# Changing a nanobody's interface with 3-oxoacyl-ACP reductase

How do you grip a mostly helical patch where positive and negative side chains sit among small alanines? Charged groups are costly to pull out of water unless they find partners, and alanines offer little surface to hold. That is the problem posed by this site on 3-oxoacyl-ACP reductase from Alteromonadales, and the binder facing it is a 113-residue nanobody.

Target sequence: MFKEKVVIVSGCSKGIGLEICQQYLAEGAKVYGIARSSVPEELQSNPNFTWLQGSISDSRFVLDSIATIKARDERIDILVNNAGINHDSLIQLMALEDWQKVLTTNLKGTFNLCQQVLPIFKAQQFGRIINMVSKSGVVGREGQINYATSKGAIIGMTRTIAREYGKDNILCNAVAPGLIETQMVDSAEQSIVAPIIDCTSVRRMGQCSEVARTVLHLTSDAPNYQNGEVIHLDGGFLI

Starting nanobody: EVQLVESGGGVVQPGGSLRLSCVASRILVEDRTMAWYRQTPGNQRDWLATITSSGTLSYADSVKGRFTVSRDNAKNTVYLQMNSLRPEDTALYYCRDVNDNYWGQGTLVTVSS

Predicted complex (target, then binder):
Amino acid sequence: MFKEKVVIVSGCSKGIGLEICQQYLAEGAKVYGIARSSVPEELQSNPNFTWLQGSISDSRFVLDSIATIKARDERIDILVNNAGINHDSLIQLMALEDWQKVLTTNLKGTFNLCQQVLPIFKAQQFGRIINMVSKSGVVGREGQINYATSKGAIIGMTRTIAREYGKDNILCNAVAPGLIETQMVDSAEQSIVAPIIDCTSVRRMGQCSEVARTVLHLTSDAPNYQNGEVIHLDGGFLI
Amino acid sequence: EVQLVESGGGVVQPGGSLRLSCVASRILVEDRTMAWYRQTPGNQRDWLATITSSGTLSYADSVKGRFTVSRDNAKNTVYLQMNSLRPEDTALYYCRDVNDNYWGQGTLVTVSS
């Protein structure tokens, strides 16, 4: 389905980002994964996977990375903005540095990648951008004013890119996962997650594979009338 | 007008070495991602090596360990050092400013006995 497609995935080292990389690779894509520190050996051993080590908040790193991909493959087809951090605190207790750090990584980092790929997408008359957001960016969450602000702003960015570039066959959508199982839940975590699971109509956590499947679907060549949308993957949370 | 001029090609025996040069005008190579390619008749250009503005190097698997890309900012020149040359390395070699998509005219390398 994605043979010969060139895909960039930020935040590729674990969880949802890792699963997204693995599913694109399984479908025949060339995948460039961005992570600061490490990536699993199973990704690095794949000849269609290339690790770009660095931070998306570093504009020079992003510029150089996009130029490297262009030099090697002459095209970029898909951008998945998945990298992000959180530093939760109530607003009256939040250090300015934690506010700035989250916005710099999540919001500036997403902007940096979009800014560099959009001219390439426009010249190609093809591009797909998926911005990973969260429910807290849509409805807010106590203790997440920096994270929720960053994800809410990315929704605005998603809609603006969709408006400006839709005529160029460039689609930009956001995906807002609910509670996703990224590791085994131990007994101490059960008291935290069980009430959230009880609020889902499906009565379970989502899986990384379910999120990745949606990302692949939204970035396919098939006709897709979704543009500028926030797609919720939350198991029917509080419906 | 930006120009990239390659030189240093020629005829060499298998196992030999050559150093290609790419002299730039009206850009600074230190500010660009510069890359080397090669092309045989009837085929697409193959990417070989890249040097980014920050100095990060990358190489195609076919040339890794044999070819080295470098630059001399004072001479505004990018180099490709080619060692352990093989007959299959025979091609027209190009340099490129990847950021703005400028190409040189190419320099011919022939590896034969």

Every structure and outcome here is computed by a prediction model rather than measured, so real binding may differ. Numbering runs sequentially along each chain and follows no antibody scheme.

At the start, the binder's CDR2 gathers around target Asp64, with Thr52 packing against it and Ser53 and Ser54 hydrogen bonding to it. Thr33 in CDR1 rests on target Ala67. From the framework, Tyr37 bonds to the backbone of target Ala71, and Trp47 covers Ala71 and Arg72. In CDR3, Val98 lies against target Ala67, Lys70 and Ala71, while Arg96 forms a salt bridge with target Glu74. This nanobody is the first lead.

## Arginine 96 to methionine

If arginine 96 is changed to methionine, binding is predicted to go down. Methionine is long but uncharged, so this CDR3 position loses its salt bridge to target Glu74 and finds no lasting contact in its place. Target Lys70 picks up hydrogen bonds from the binder's Asn101 and Val98 backbone, but these apparently fail to compensate. Arginine stays.

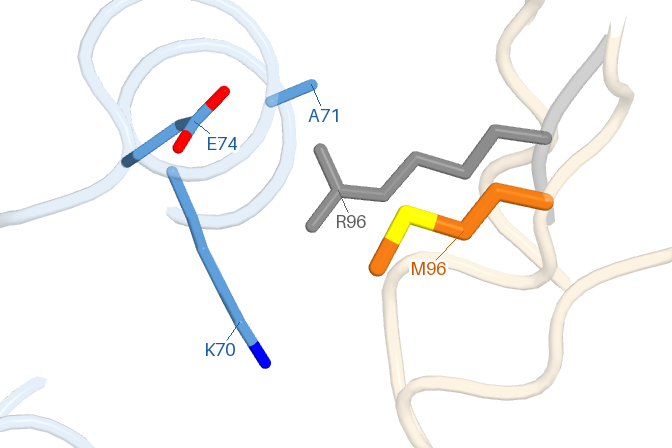
Arginine 96 to methionine, with the old side chain in gray, the new one in orange, and target Lys70, Ala71 and Glu74 in blue. The close-ups each come from a single predicted structure, whose polar contacts are dashed; the discussion ignores those that don't recur across predictions.

## Threonine 33 to valine

For threonine 33 to valine, the predicted verdict is neutral. Replacing a hydroxyl with a methyl preserves the shape of this CDR1 residue, which now touches target Asp64 as well as Ala67. Meanwhile, binder Ser54 loses its hydrogen bond to Asp64, so the two effects may cancel. The change is not kept.

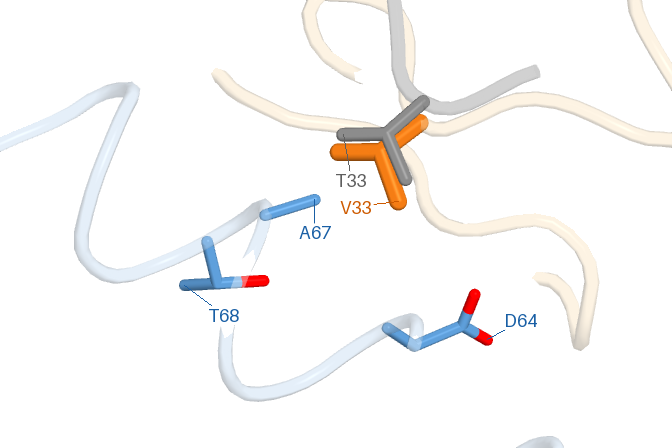
Threonine 33 to valine, beside target Asp64, Ala67 and Thr68.

## Threonine 33 to arginine, serine 58 to proline, asparagine 99 to leucine

Relative to the current lead, a design with arginine at 33, proline at 58 and leucine at 99 is expected to bind far worse. In the lead, Thr33 sits on target Ala67, Ser58 in CDR2 grazes Thr68, and Asn99 in CDR3 grazes Leu63 and Ala67. The variant cannot be placed reliably, so there are no new contacts to read. Arginine may crowd the helix, or proline may strain the binder's backbone, but neither is tested separately. All three are dropped.

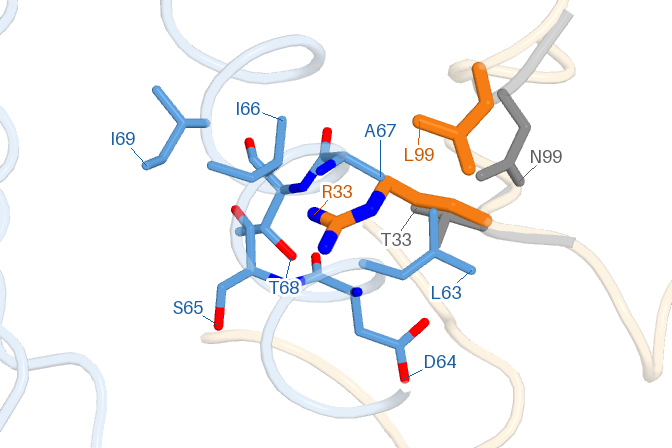
Threonine 33 to arginine and asparagine 99 to leucine, laid onto the earlier pose beside target Leu63 through Ile69.

## Serine 53 to threonine, asparagine 99 to isoleucine

The design with threonine at 53 and isoleucine at 99 is set against the current lead, and its predicted binding is superior. Where Ser53 bonded only to target Asp64, Thr53 bonds to both Arg60 and Asp64 through its side chain and backbone, and also packs against Asp64. Binder Ser54 adds a backbone bond to Asp64.

In CDR3, Ile99 turns a glancing contact into packing on target Ala67. Both new residues are branched near the backbone and may steady their loops, though the credit cannot be divided from this design. Both are carried forward.

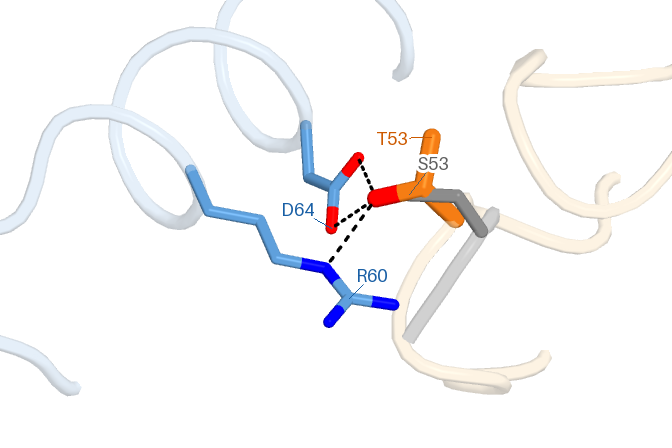
Serine 53 to threonine, with target Arg60 and Asp64.

## Asparagine 101 to aspartate

If asparagine 101 becomes aspartate, modelled binding goes up. The asparagine in CDR3 has no persistent partner, whereas aspartate forms a salt bridge with target Lys70. The binder's Val98 backbone also gains a hydrogen bond to that lysine. Asparagine and aspartate are nearly the same size, which points to charge as the cause. This design becomes the current lead.

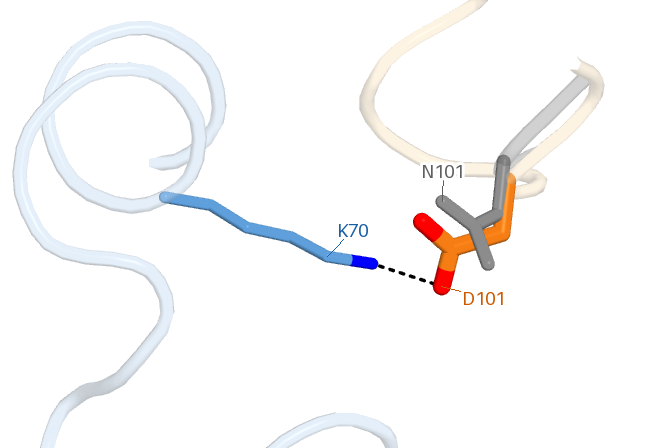
Asparagine 101 to aspartate, with target Lys70.

## Threonine 33 to aspartate, serine 54 to glycine, arginine 96 to glutamine

With aspartate at 33, glycine at 54 and glutamine at 96, the computed verdict is a large loss. No trustworthy pose emerges. The replaced residues had supplied packing on target Ala67, hydrogen bonds to Asp64 and the salt bridge to Glu74, respectively. Putting a carboxylate near Asp64 while removing the partner of Glu74 could hurt at both ends of the site. The lead is unchanged.

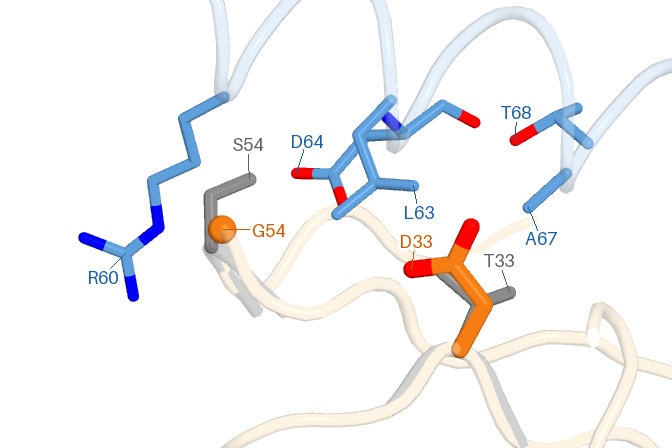
Threonine 33 to aspartate and serine 54 to glycine, laid onto the earlier pose near target Arg60, Asp64 and Ala67.

## Threonine 53 to tyrosine, serine 58 to histidine, valine 98 to leucine

Compared with the current lead, the design carrying tyrosine at 53, histidine at 58 and leucine at 98 is predicted to bind far worse. Tyr53 lies against target Arg60, Phe61 and Asp64 and bonds to the Phe61 backbone, but gives up threonine's hydrogen bonds. His58 presses more closely on target Thr68, while Leu98 keeps Ala67 and Ala71 but loses Lys70.

The whole binder shifts. Its Asp31, Thr33 and Thr50 gain contacts with target Arg60, Asp64 and Thr68, respectively, but Thr33 leaves Ala67, Thr52 leaves Asp64, and Tyr37 loses its bond to Ala71. The larger side chains seem to buy new contacts at the expense of the original fit, and none is kept.

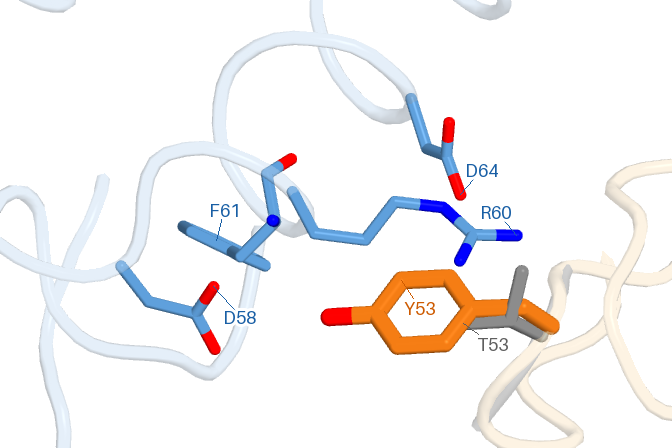
Threonine 53 to tyrosine, with the old binder laid onto the new pose near target Asp58, Arg60, Phe61 and Asp64.

## Threonine 53 to tyrosine, serine 54 to tryptophan, valine 98 to tryptophan

When the design with tyrosine at 53 and tryptophans at 54 and 98 is set against the current lead, its modelled binding is far inferior. The lead uses small residues here to bond to target Arg60 and Asp64 and to fit against Ala67, Lys70 and Ala71. There may be no room for three aromatics, although the model offers no dependable pose to check. The design is set aside.

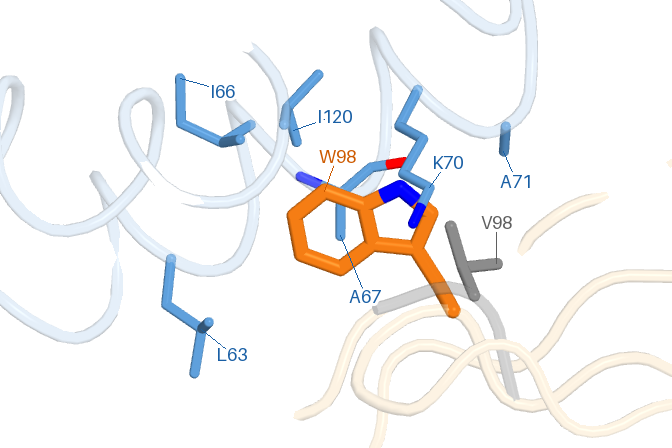
Valine 98 to tryptophan, laid onto the earlier pose among target residues including Ala67, Lys70, Ala71 and Ile120.

## Threonine 53 to serine

If threonine 53 goes back to serine, binding is expected to fall. Serine still hydrogen bonds to target Arg60 and Asp64, but the backbone bonds disappear and its packing moves from Asp64 to Arg60. This isolates threonine's methyl group, which plausibly helps hold CDR2 where its backbone can reach the target. Threonine stays.

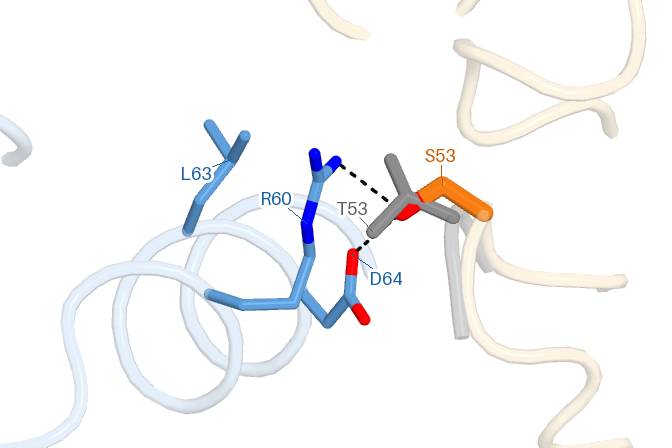
Threonine 53 to serine, with target Arg60, Leu63 and Asp64.

## Alanine 35 to valine, serine 54 to aspartate, aspartate 101 to tryptophan

For valine at 35, aspartate at 54 and tryptophan at 101, the predicted verdict is a heavy loss. In the lead, Ala35 in CDR1 just brushes target Ala71, Ser54 bonds to Asp64, and Asp101 pairs with Lys70. The variant's placement is uncertain, so repulsion from Asp64 and loss of the Lys70 salt bridge are only suspects. The lead stands.

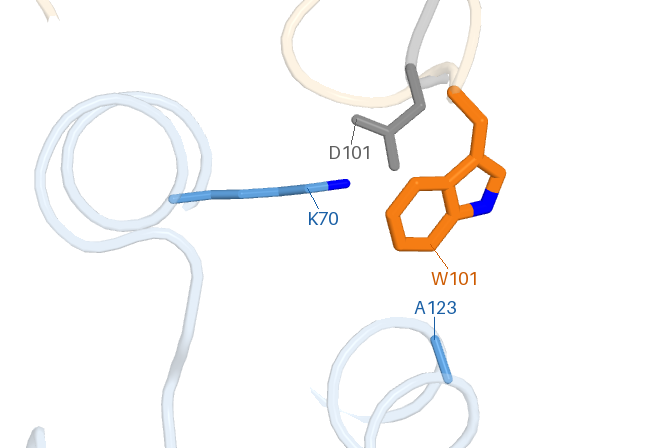
Aspartate 101 to tryptophan, laid onto the earlier pose near target Lys70 and Ala123.

## Aspartate 101 to tyrosine

Relative to the current lead, aspartate 101 to tyrosine is predicted to bind far worse. The ring rests against target Lys70 but cannot replace the salt bridge. Binder Val98 also loses its backbone bond to Lys70 and its packing on Ala67, and Thr53 no longer packs against target Asp64. The charge pair appears to help seat the wider interface, and aspartate is retained.

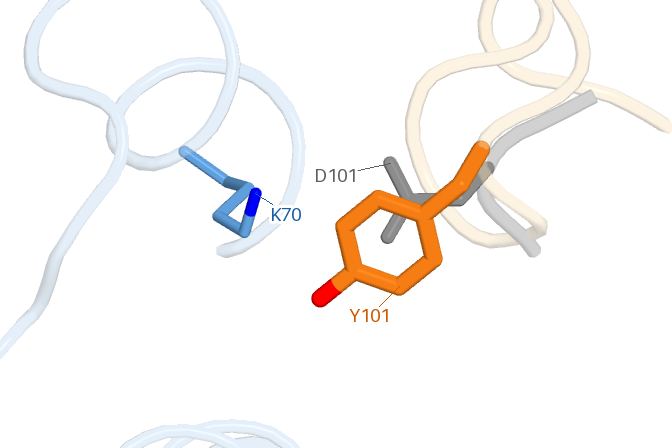
Aspartate 101 to tyrosine, with target Lys70.

## Threonine 33 to valine, threonine 53 to arginine

Set against the current lead, the design with valine at 33 and arginine at 53 has far inferior computed binding. Val33 keeps the contact with target Ala67. Arg53 trades threonine's hydrogen bonds for a salt bridge to Asp64 and packing on Arg60 and Leu63, which brings its positive charge close to that of Arg60. Across the site, target Lys70 loses its salt bridge with binder Asp101 and a bond to the Ile99 backbone. Arginine is the likelier culprit, since valine alone was neutral earlier. Neither change is adopted.

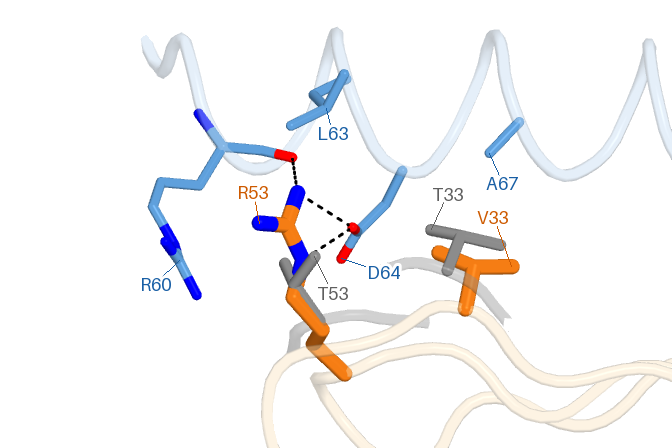
Threonine 53 to arginine and threonine 33 to valine, with target Arg60, Leu63, Asp64 and Ala67.

## Threonine 50 to valine, arginine 96 to lysine, valine 98 to tyrosine

If the binder takes valine at 50, lysine at 96 and tyrosine at 98, predicted binding drops sharply. Thr50 in CDR2 only skims target Thr68 and Ala71, whereas Arg96 pairs with Glu74 and Val98 fits closely against the helix. Lysine keeps the charge with less reach, and tyrosine may be too large. With no credible pose, contacts cannot settle the cause. The lead remains.

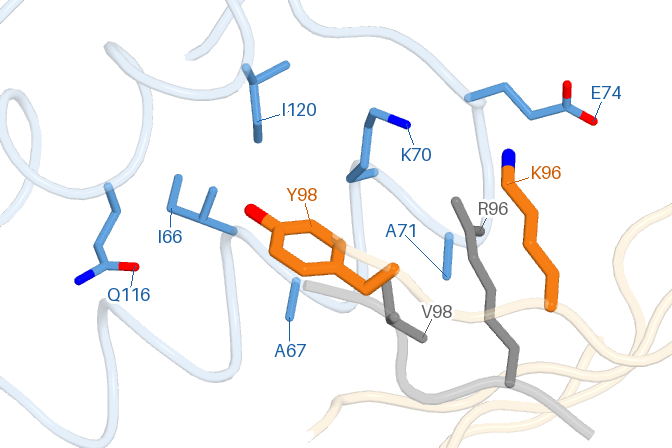
Valine 98 to tyrosine and arginine 96 to lysine, laid onto the earlier pose near target Ala67, Lys70, Ala71 and Glu74.

## Arginine 96 to glutamine

For arginine 96 to glutamine alone, the modelled verdict is a large loss. Glutamine removes a positive charge from beside target Lys70, but it also gives up the Glu74 salt bridge and makes only faint contact with the lysine. The binder's Ile99 backbone loses its bond to Lys70 too. The salt bridge seems to outweigh the nearby repulsion, and arginine stays.

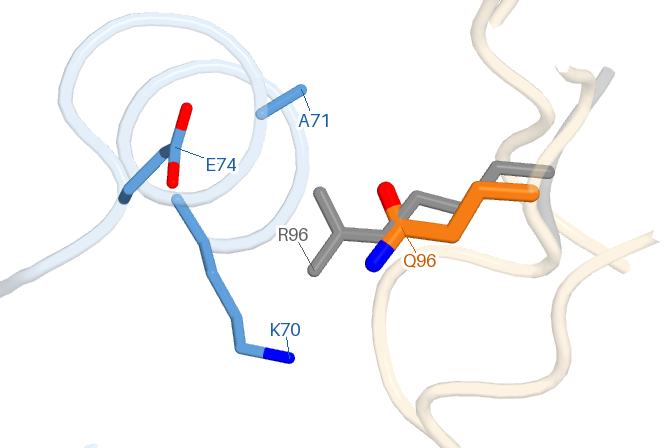
Arginine 96 to glutamine, with target Lys70, Ala71 and Glu74.

## Threonine 33 to valine, serine 54 to alanine, serine 58 to threonine

Relative to the current lead, the design with valine at 33, alanine at 54 and threonine at 58 is expected to bind better. Val33 adds packing on target Asp64 to its contact with Ala67. Ala54 loses the hydroxyl bond to Asp64 but keeps the backbone one, and Thr58, like serine, only grazes target Thr68.

Valine alone had cost Ser54 its hydrogen bond, so it may suit a neighbor with no hydroxyl to satisfy. That is an inference, and no single change can take the credit. All three are carried forward.

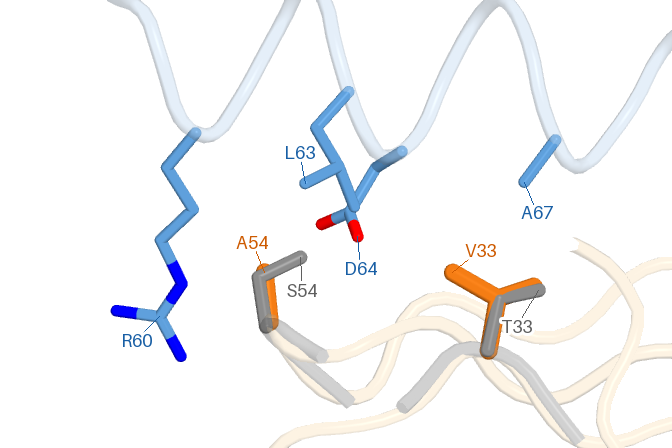
Threonine 33 to valine and serine 54 to alanine, with target Arg60, Leu63, Asp64 and Ala67.

## Arginine 96 to threonine

The arginine 96 to threonine design is compared with the current lead, and its predicted binding is inferior. Short and neutral, threonine loses the salt bridge to target Glu74 and makes no stable contact of its own. As with methionine and glutamine, the missing charge pair is the likely reason. The change is discarded.

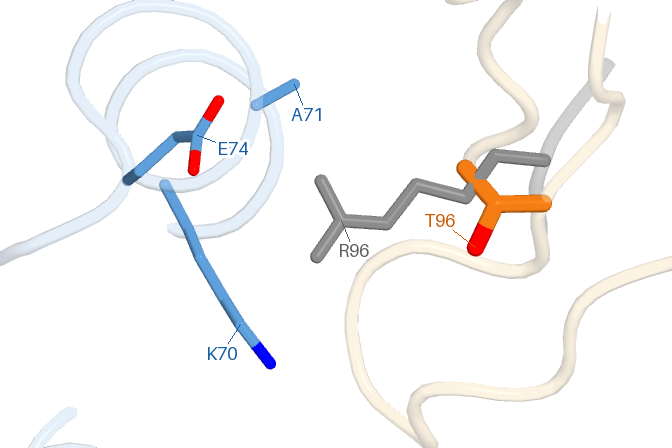
Arginine 96 to threonine, with target Lys70, Ala71 and Glu74.

## What this target wants from a binder

The best design carries Val33, Thr53, Ala54, Thr58, Ile99 and Asp101. It is predicted to bind far better than the start, and its interface is modelled with confidence.

Final sequence: EVQLVESGGGVVQPGGSLRLSCVASRILVEDRVMAWYRQTPGNQRDWLATITTAGTLTYADSVKGRFTVSRDNAKNTVYLQMNSLRPEDTALYYCRDVIDDYWGQGTLVTVSS

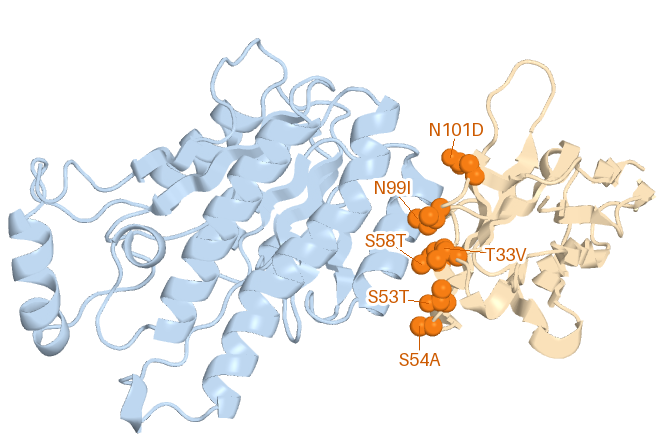
The whole final complex, with the target in pale blue, the binder in pale orange, and side chains that differ from the start as orange spheres.

The predictions favor two charge pairs from CDR3: binder Arg96 with target Glu74, and binder Asp101 with target Lys70. Every neutral residue compared singly at either position fares worse. At the other end, they favor threonine at binder position 53, whose hydroxyl and backbone engage both target Arg60 and Asp64. Binder Thr52 and the backbone of a small residue at 54 add further bonds to Asp64.

Between these polar anchors, target Ala67 and Ala71 appear to suit compact, branched, nonpolar side chains such as the binder's Val33, Val98 and Ile99. Framework Tyr37 and Trp47 also cover Ala71, though neither is varied here.

The predictions argue against removing either salt bridge. They also discourage large side chains at 53 and 98 and added charges at 33, 53 or 54, although that evidence comes only from designs with several changes at once.